Interface review of a minibinder for a Eubacteriales DUF4428 domain-containing protein

Target sequence, possibly one domain of the full protein: MSRCVKCGKELNPIDVGLSKKLINRGATEFLCKACLAEKFAVTEALLDEKVRAFRAAGCVLFPPEDKE

Starting minibinder, 88 residues: SVRAAIRLMDRLMKEGPPNAQTMIFFLIIVAMNLSRRGVRRVIKAMIRRLKKRGMKRHVRIAKRILRGLNKLSSKKFKRFLDKLLASQ

Predicted starting complex, target first:
Amino acid sequence: MSRCVKCGKELNPIDVGLSKKLINRGATEFLCKACLAEKFAVTEALLDEKVRAFRAAGCVLFPPEDKE
Amino acid sequence: SVRAAIRLMDRLMKEGPPNAQTMIFFLIIVAMNLSRRGVRRVIKAMIRRLKKRGMKRHVRIAKRILRGLNKLSSKKFKRFLDKLLASQ
């Protein structure tokens, strides 16, 4: 179970994937989506848009969501 | 603004050696918010900083991006950056 190194929030797989894609593919410490947005001075909505784009491109860091 | 973008770039570089992924995403943000002239200024500032740090591969990538800015429409340039990041 991974937690944000800045705020301590429990991380979901999307948070981990974003840290790996935007900062370092080999990272072992991660930021939550909110802290990533703050780091890059962007909105979380923009990050969500980029996750959708990465999924459409077949990026393994962002597997398709399962209905269940 | 260009000044705000350069301050953000300098902060990101201070937090650790930037890799290609961070550099490209930063330029995507810049391209969304600045004119083509502003984007060009930021890329040239980035190239100067990368050269100073001896990061030759990153300089090549930044110069490739600058050539893309000069050759492509704004829509195609943004799509070019998205594809480049996806490949990293």

The site on this DUF4428 protein combines hydrophobic side chains (L22, F40, V42, L46, L47, F54), lysines (K21, K39, K50) and accessible backbone between K20 and R25. The binder's helix 2 lays T22, F25, I29 and M32 across the hydrophobic surface, while its N19, Q21 and T22 hydrogen-bond to that backbone. Helix 1 meets target K39 and F40, and helix 5 reaches target K21, K50 and F54.

All structures and outcomes here are computed, and none has been confirmed by experiment. Each candidate is built on and compared with the best design so far, called the parent sequence. Mutations always refer to the binder.

1. There is reason to expect that D82E makes binding neither stronger nor weaker. In helix 5, aspartate and glutamate both form a salt bridge with target K50, so the extra methylene appears to add little. The starting design remains the parent sequence.

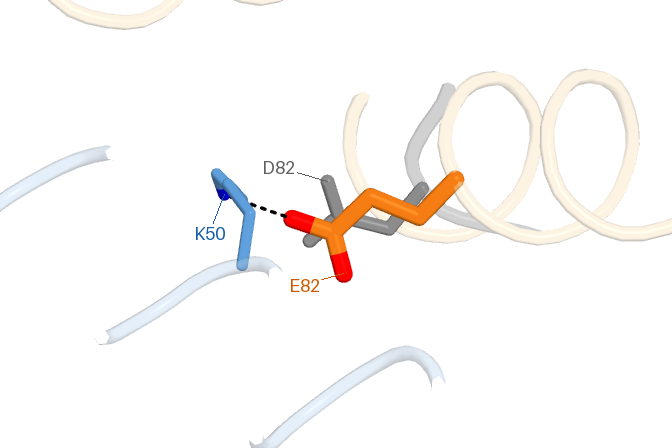
D82E beside target K50, with the old side chain in gray, the new one in orange and the target in blue. The close-ups each come from a single predicted structure, whose polar contacts are dashed; the text goes by what most predictions agree on, which may be fewer bonds.

2. N33R is likely, relative to the parent sequence, to benefit predicted binding. The asparagine in helix 2 has no lasting contact with the target, whereas arginine hydrogen-bonds to the backbone of target A41. Its greater length plausibly brings a donor within reach of that backbone. N33R is carried forward.

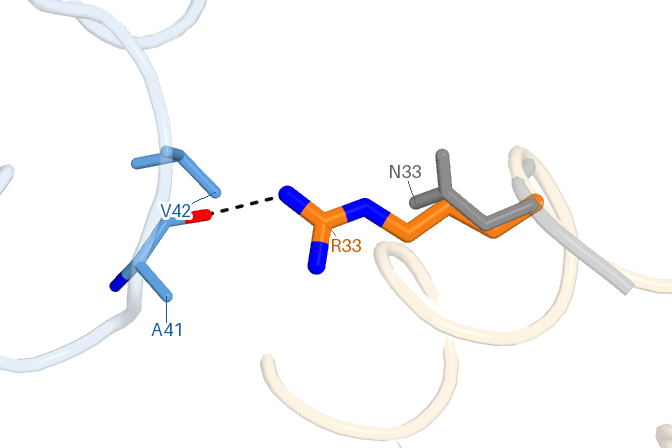
N33R with target A41 and V42.

3. Q21D+D82Y, applied to this binder, yields a much looser predicted complex. In helix 2, position 21 trades hydrogen bonds to the backbone of target K20 and K21 for a salt bridge with K21. Position 82 gives up its salt bridge with target K50, and the tyrosine instead rests against target A53 and bonds to its backbone. Backbone hydrogen bonds from binder T22 to target L22 and from binder A86 to target K21 also disappear. This suggests a wider disturbance of the fit, which cannot be assigned to either mutation. Neither is kept.

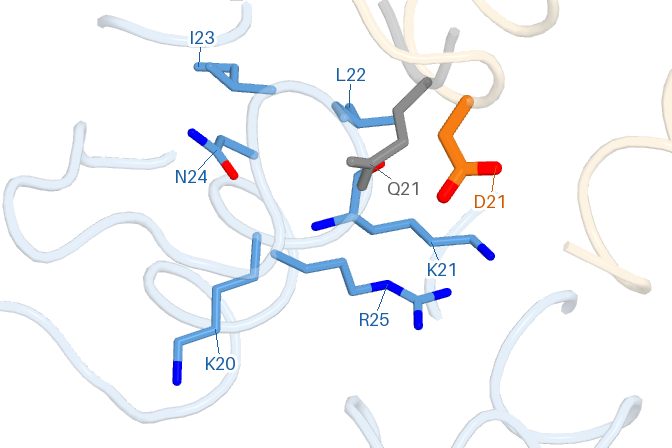
Q21D with the target stretch from K20 to R25.

4. Following Q21S+R33N, the modelled complex is less stable. Serine still bonds to the backbone of target K21, but loses the bond to target K20 and the packing against K21. The main-chain bond between binder T22 and target L22 goes too. R33N undoes the gain of candidate 2 and removes the link to target A41, so the serine's own cost is unclear. The parent sequence stands.

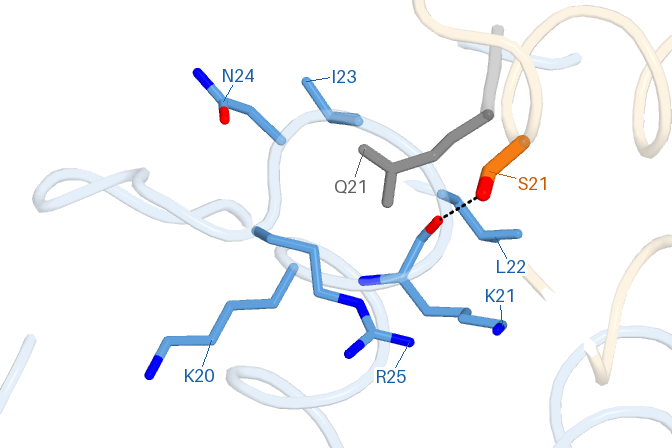
Q21S with the target stretch from K20 to R25.

5. D82E, now in a binder carrying R33, is classed as neutral for predicted affinity. As before, either acid pairs with target K50, and the mutation is not retained.

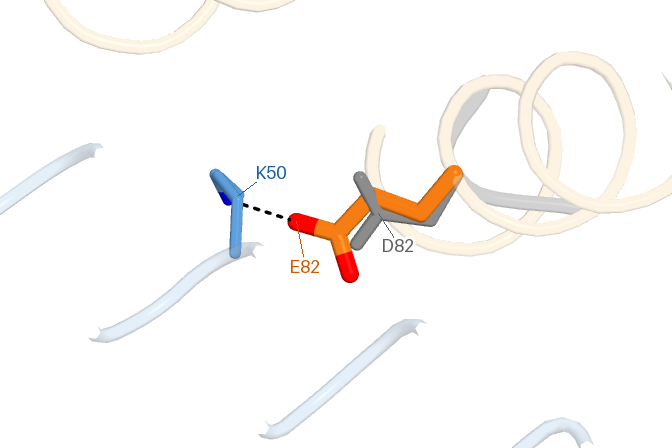
D82E with target K50.

6. Owing to N19S+D82E, the complex is predicted to strengthen. In the loop before helix 2, serine hydrogen-bonds to the backbone of target I23 just as asparagine does, and E82 preserves the salt bridge with target K50. Since D82E alone is neutral on this same parent sequence, the gain points to N19S, by itself or together with the glutamate. The unchanged contacts do not explain it. Both mutations are carried forward.

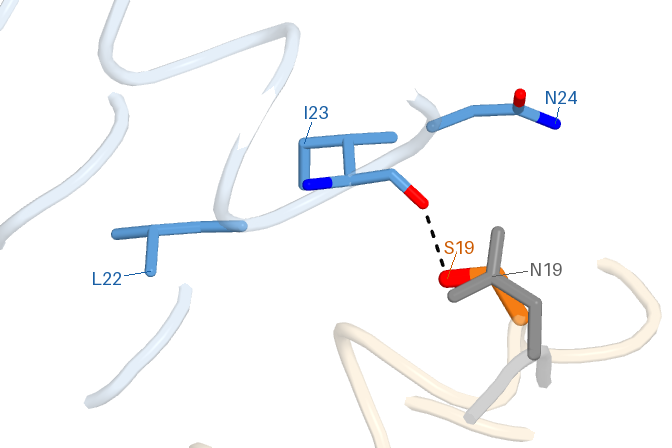
N19S with target L22, I23 and N24.

7. M32R can be expected to leave binding about as strong as it is. Methionine in helix 2 lies against target L46. Arginine replaces that contact with a salt bridge to target E49, but also brings its positive charge near target K50. The attraction may be offset by repulsion and lost hydrophobic contact. M32 stays.

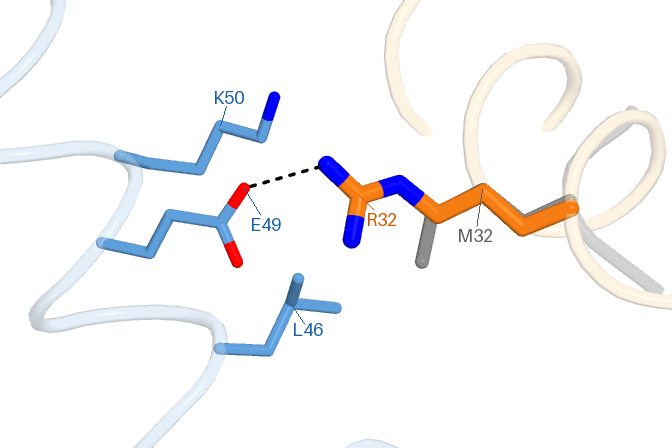
M32R with target L46, E49 and K50.

8. R33F is likely, relative to the parent sequence, to be detrimental to predicted binding. The phenyl ring cannot donate a hydrogen bond to the backbone of target A41 and finds no stable contact in its place. With both asparagine and phenylalanine falling short, this position seems to need reach and a donor together. R33 stays.

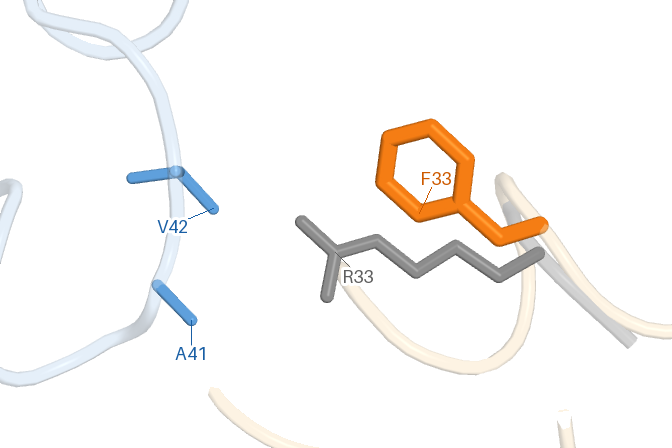
R33F with target A41 and V42.

9. T22Y yields a binder predicted to hold the target far more loosely. Threonine in helix 2 sits against target F40 and bonds to the backbone of target L22 through both its main chain and its side chain. Tyrosine keeps the main-chain bond, loses the other and spreads over target I23, K39 and F40. Meanwhile binder L8 leaves target F40, binder R11 loses its bond to the backbone of target K39, and binder Q21 leaves target N24. The ring probably takes more room than is available and displaces its neighbours. T22 stays.

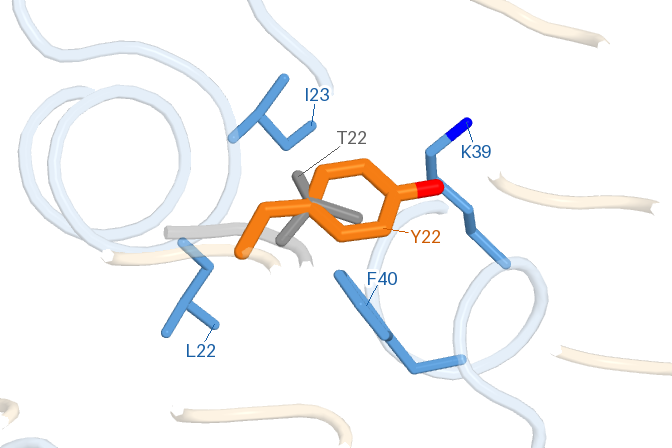
T22Y with target L22, I23, K39 and F40.

10. Following I28E+I61L, the computed complex is more stable. I28 in helix 2 only grazes target K50, whereas glutamate forms a salt bridge with it. Binder E82 loses its own bridge to that lysine, and binder Q21 loses contact with target N24. Position 61 in helix 4 has no persistent target contact with either side chain. Position 28 may be the better place from which to pair with the lysine, but the mutations are not tested separately, and L61 could act through the binder's fold. Both are carried forward.

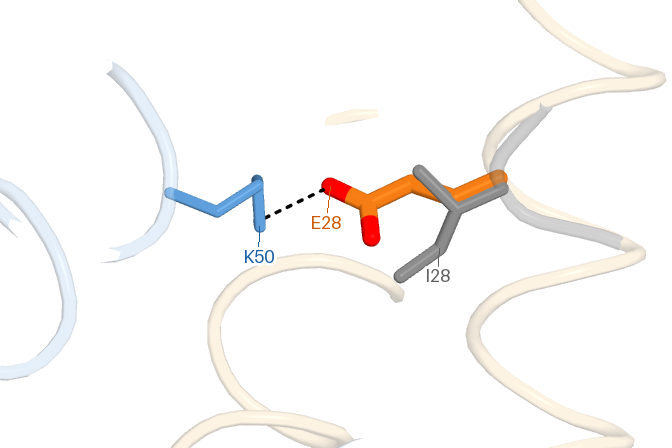
I28E with target K50.

11. Owing to R11W+L12Y, the complex is predicted to weaken sharply. In helix 1, tryptophan forfeits the arginine's hydrogen bond to the backbone of target K39 and makes no lasting contact. Tyrosine lies against target K39 and F40 as leucine does, and adds its own bond to that backbone. Binder F25 gains contact with target L46, but binder L8 leaves target F40 and the salt bridge from binder E15 to target K39 breaks. Adjacent large aromatics may unseat this helix, though their separate effects are unknown. Neither is kept.

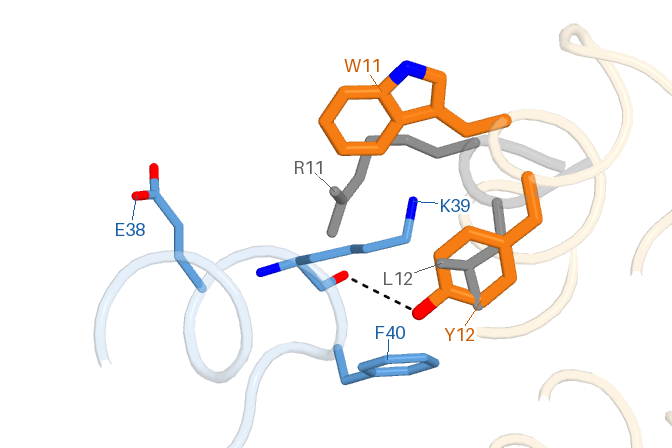
R11W+L12Y with target E38, K39 and F40.

12. There is reason to expect that S87Q neither tightens nor loosens binding. At the end of helix 5, serine and glutamine both merely brush target K21, so the longer side chain gains no evident partner. The parent sequence is unchanged.

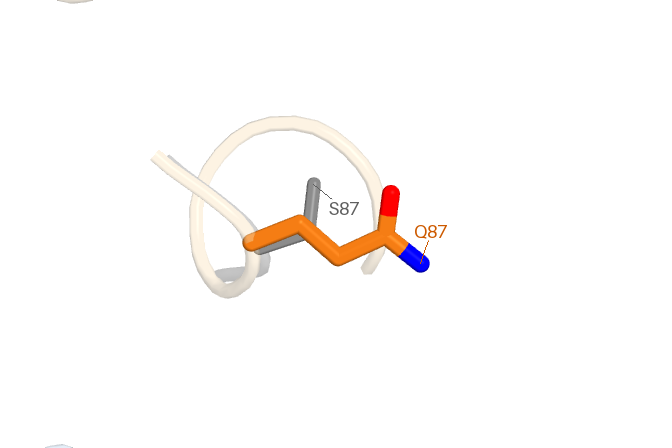
S87Q, with no target residue near enough to be drawn.

13. L69N+N70K is likely to be neutral for predicted binding. Neither helix 4 position engages the target consistently before or after mutation, which may be why added polarity and charge matter so little. The pair is not retained.

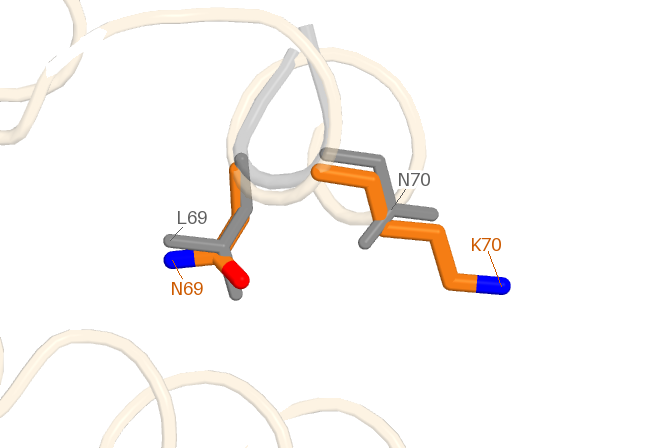
L69N+N70K, with no target residue within drawing range.

14. Q21G+M32N yields a binder computed to be roughly equivalent to the parent sequence. Glycine gives up hydrogen bonds to the backbone of target K20, K21 and R25, and only skims target K21 and L22. Asparagine loses the methionine's contact with target L46, and the bridge from binder E15 to target K39 also goes. In return, binder F25, L85 and A86 gain contact with target L46, L22 and F54, respectively. This repacking may compensate, and the glutamine's hydrogen bonds appear dispensable in this setting. The parent sequence stands.

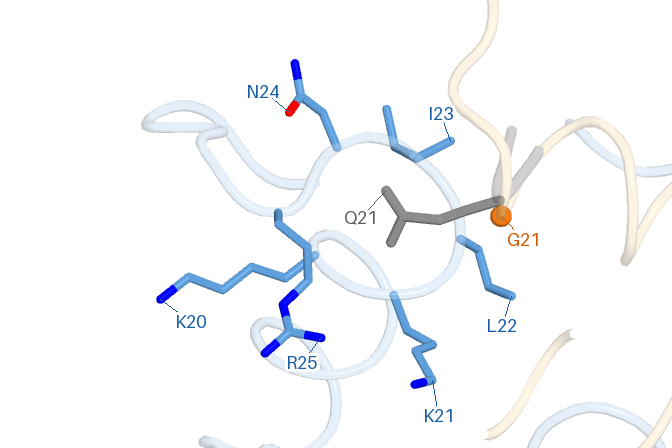
Q21G with the target stretch from K20 to R25.

15. Following T22I+H58N, the modelled complex is about equally stable. Isoleucine lacks the hydroxyl that bonds to target L22, but keeps the main-chain bond and nestles against target I23 and F40. Binder Q21 gains contact with target I23 while losing its bonds to target K20 and K21, and binder E15 parts from target K39. Position 58 in helix 4 has no regular target contact either way. Because losing the threonine hydroxyl is tolerated here, bulk is the likelier problem in T22Y. Neither mutation is kept.

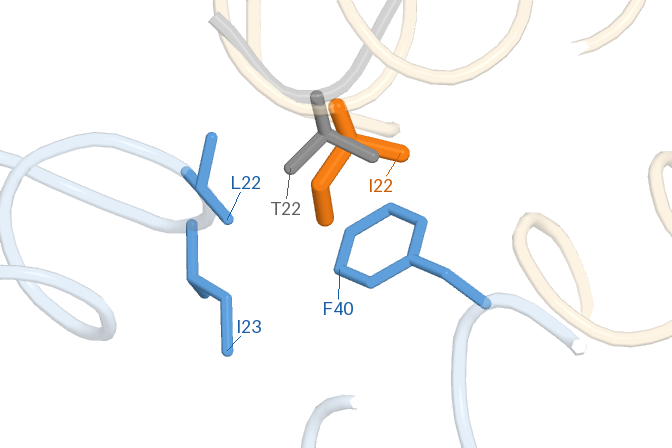
T22I with target L22, I23 and F40.

16. F25T+A86Y is classed as greatly reducing predicted affinity. F25 in helix 2 spans target L22, F40, L47 and K50, while threonine reaches only L22 and F40. In helix 5, Y86 retains the backbone bond to target K21 and adds contact with target F54 and A57. Binder Q21 also gains contact with target I23 and N24. An underfilled hydrophobic centre is a plausible cause, although a cost from the larger residue at 86 cannot be excluded. The pair is dropped.

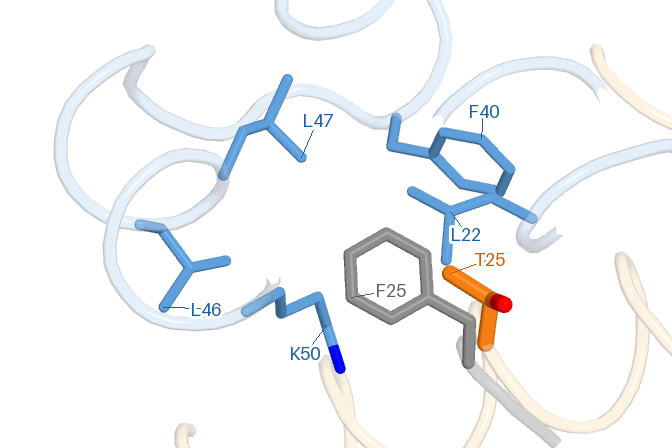
F25T with target L22, F40, L46, L47 and K50.

The best design in the series is candidate 10, which carries N19S+I28E+N33R+I61L+D82E. Its predicted binding is far better than that of the start, and its interface is modelled with confidence.

Final sequence: SVRAAIRLMDRLMKEGPPSAQTMIFFLEIVAMRLSRRGVRRVIKAMIRRLKKRGMKRHVRLAKRILRGLNKLSSKKFKRFLEKLLASQ

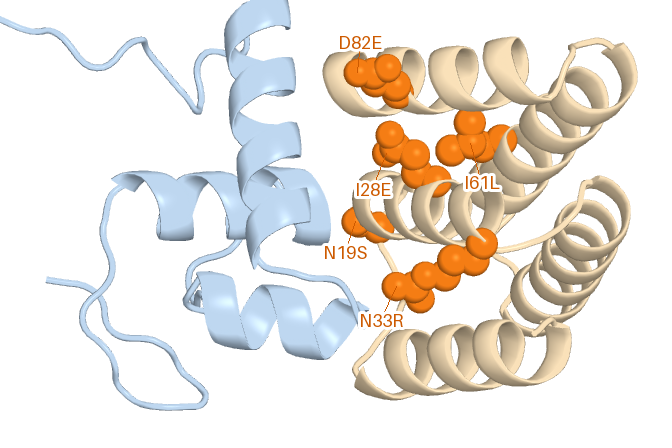
The whole final complex, with the target in pale blue, the binder in pale orange and side chains that differ from the start as orange spheres.

The predictions favor a binder whose helix 2 covers the hydrophobic surface around target L22, F40, V42 and L47, with a large nonpolar residue such as F25, supported by I29 and a compact threonine or isoleucine at 22. Around that centre, they favor a long donor, R33, for the backbone of target A41, and serine at 19 beside target I23. Target K50 suits an acidic partner, which the best design supplies from position 28, although that evidence comes from a paired mutation. The same design holds binder L8, R11 and L12 against target K39 and F40, and binder L85 and A86 against target K21.

Binder positions 32 and 87 and the tested sites in helix 4 look tolerant, while the outcome at 21 varies with the replacement and its accompanying mutation. The predictions argue against tyrosine at 22 and against losing either reach or the donor at 33. They also disfavor the combinations R11W+L12Y, Q21D+D82Y and F25T+A86Y, each of which makes new contacts yet is predicted to bind far more weakly.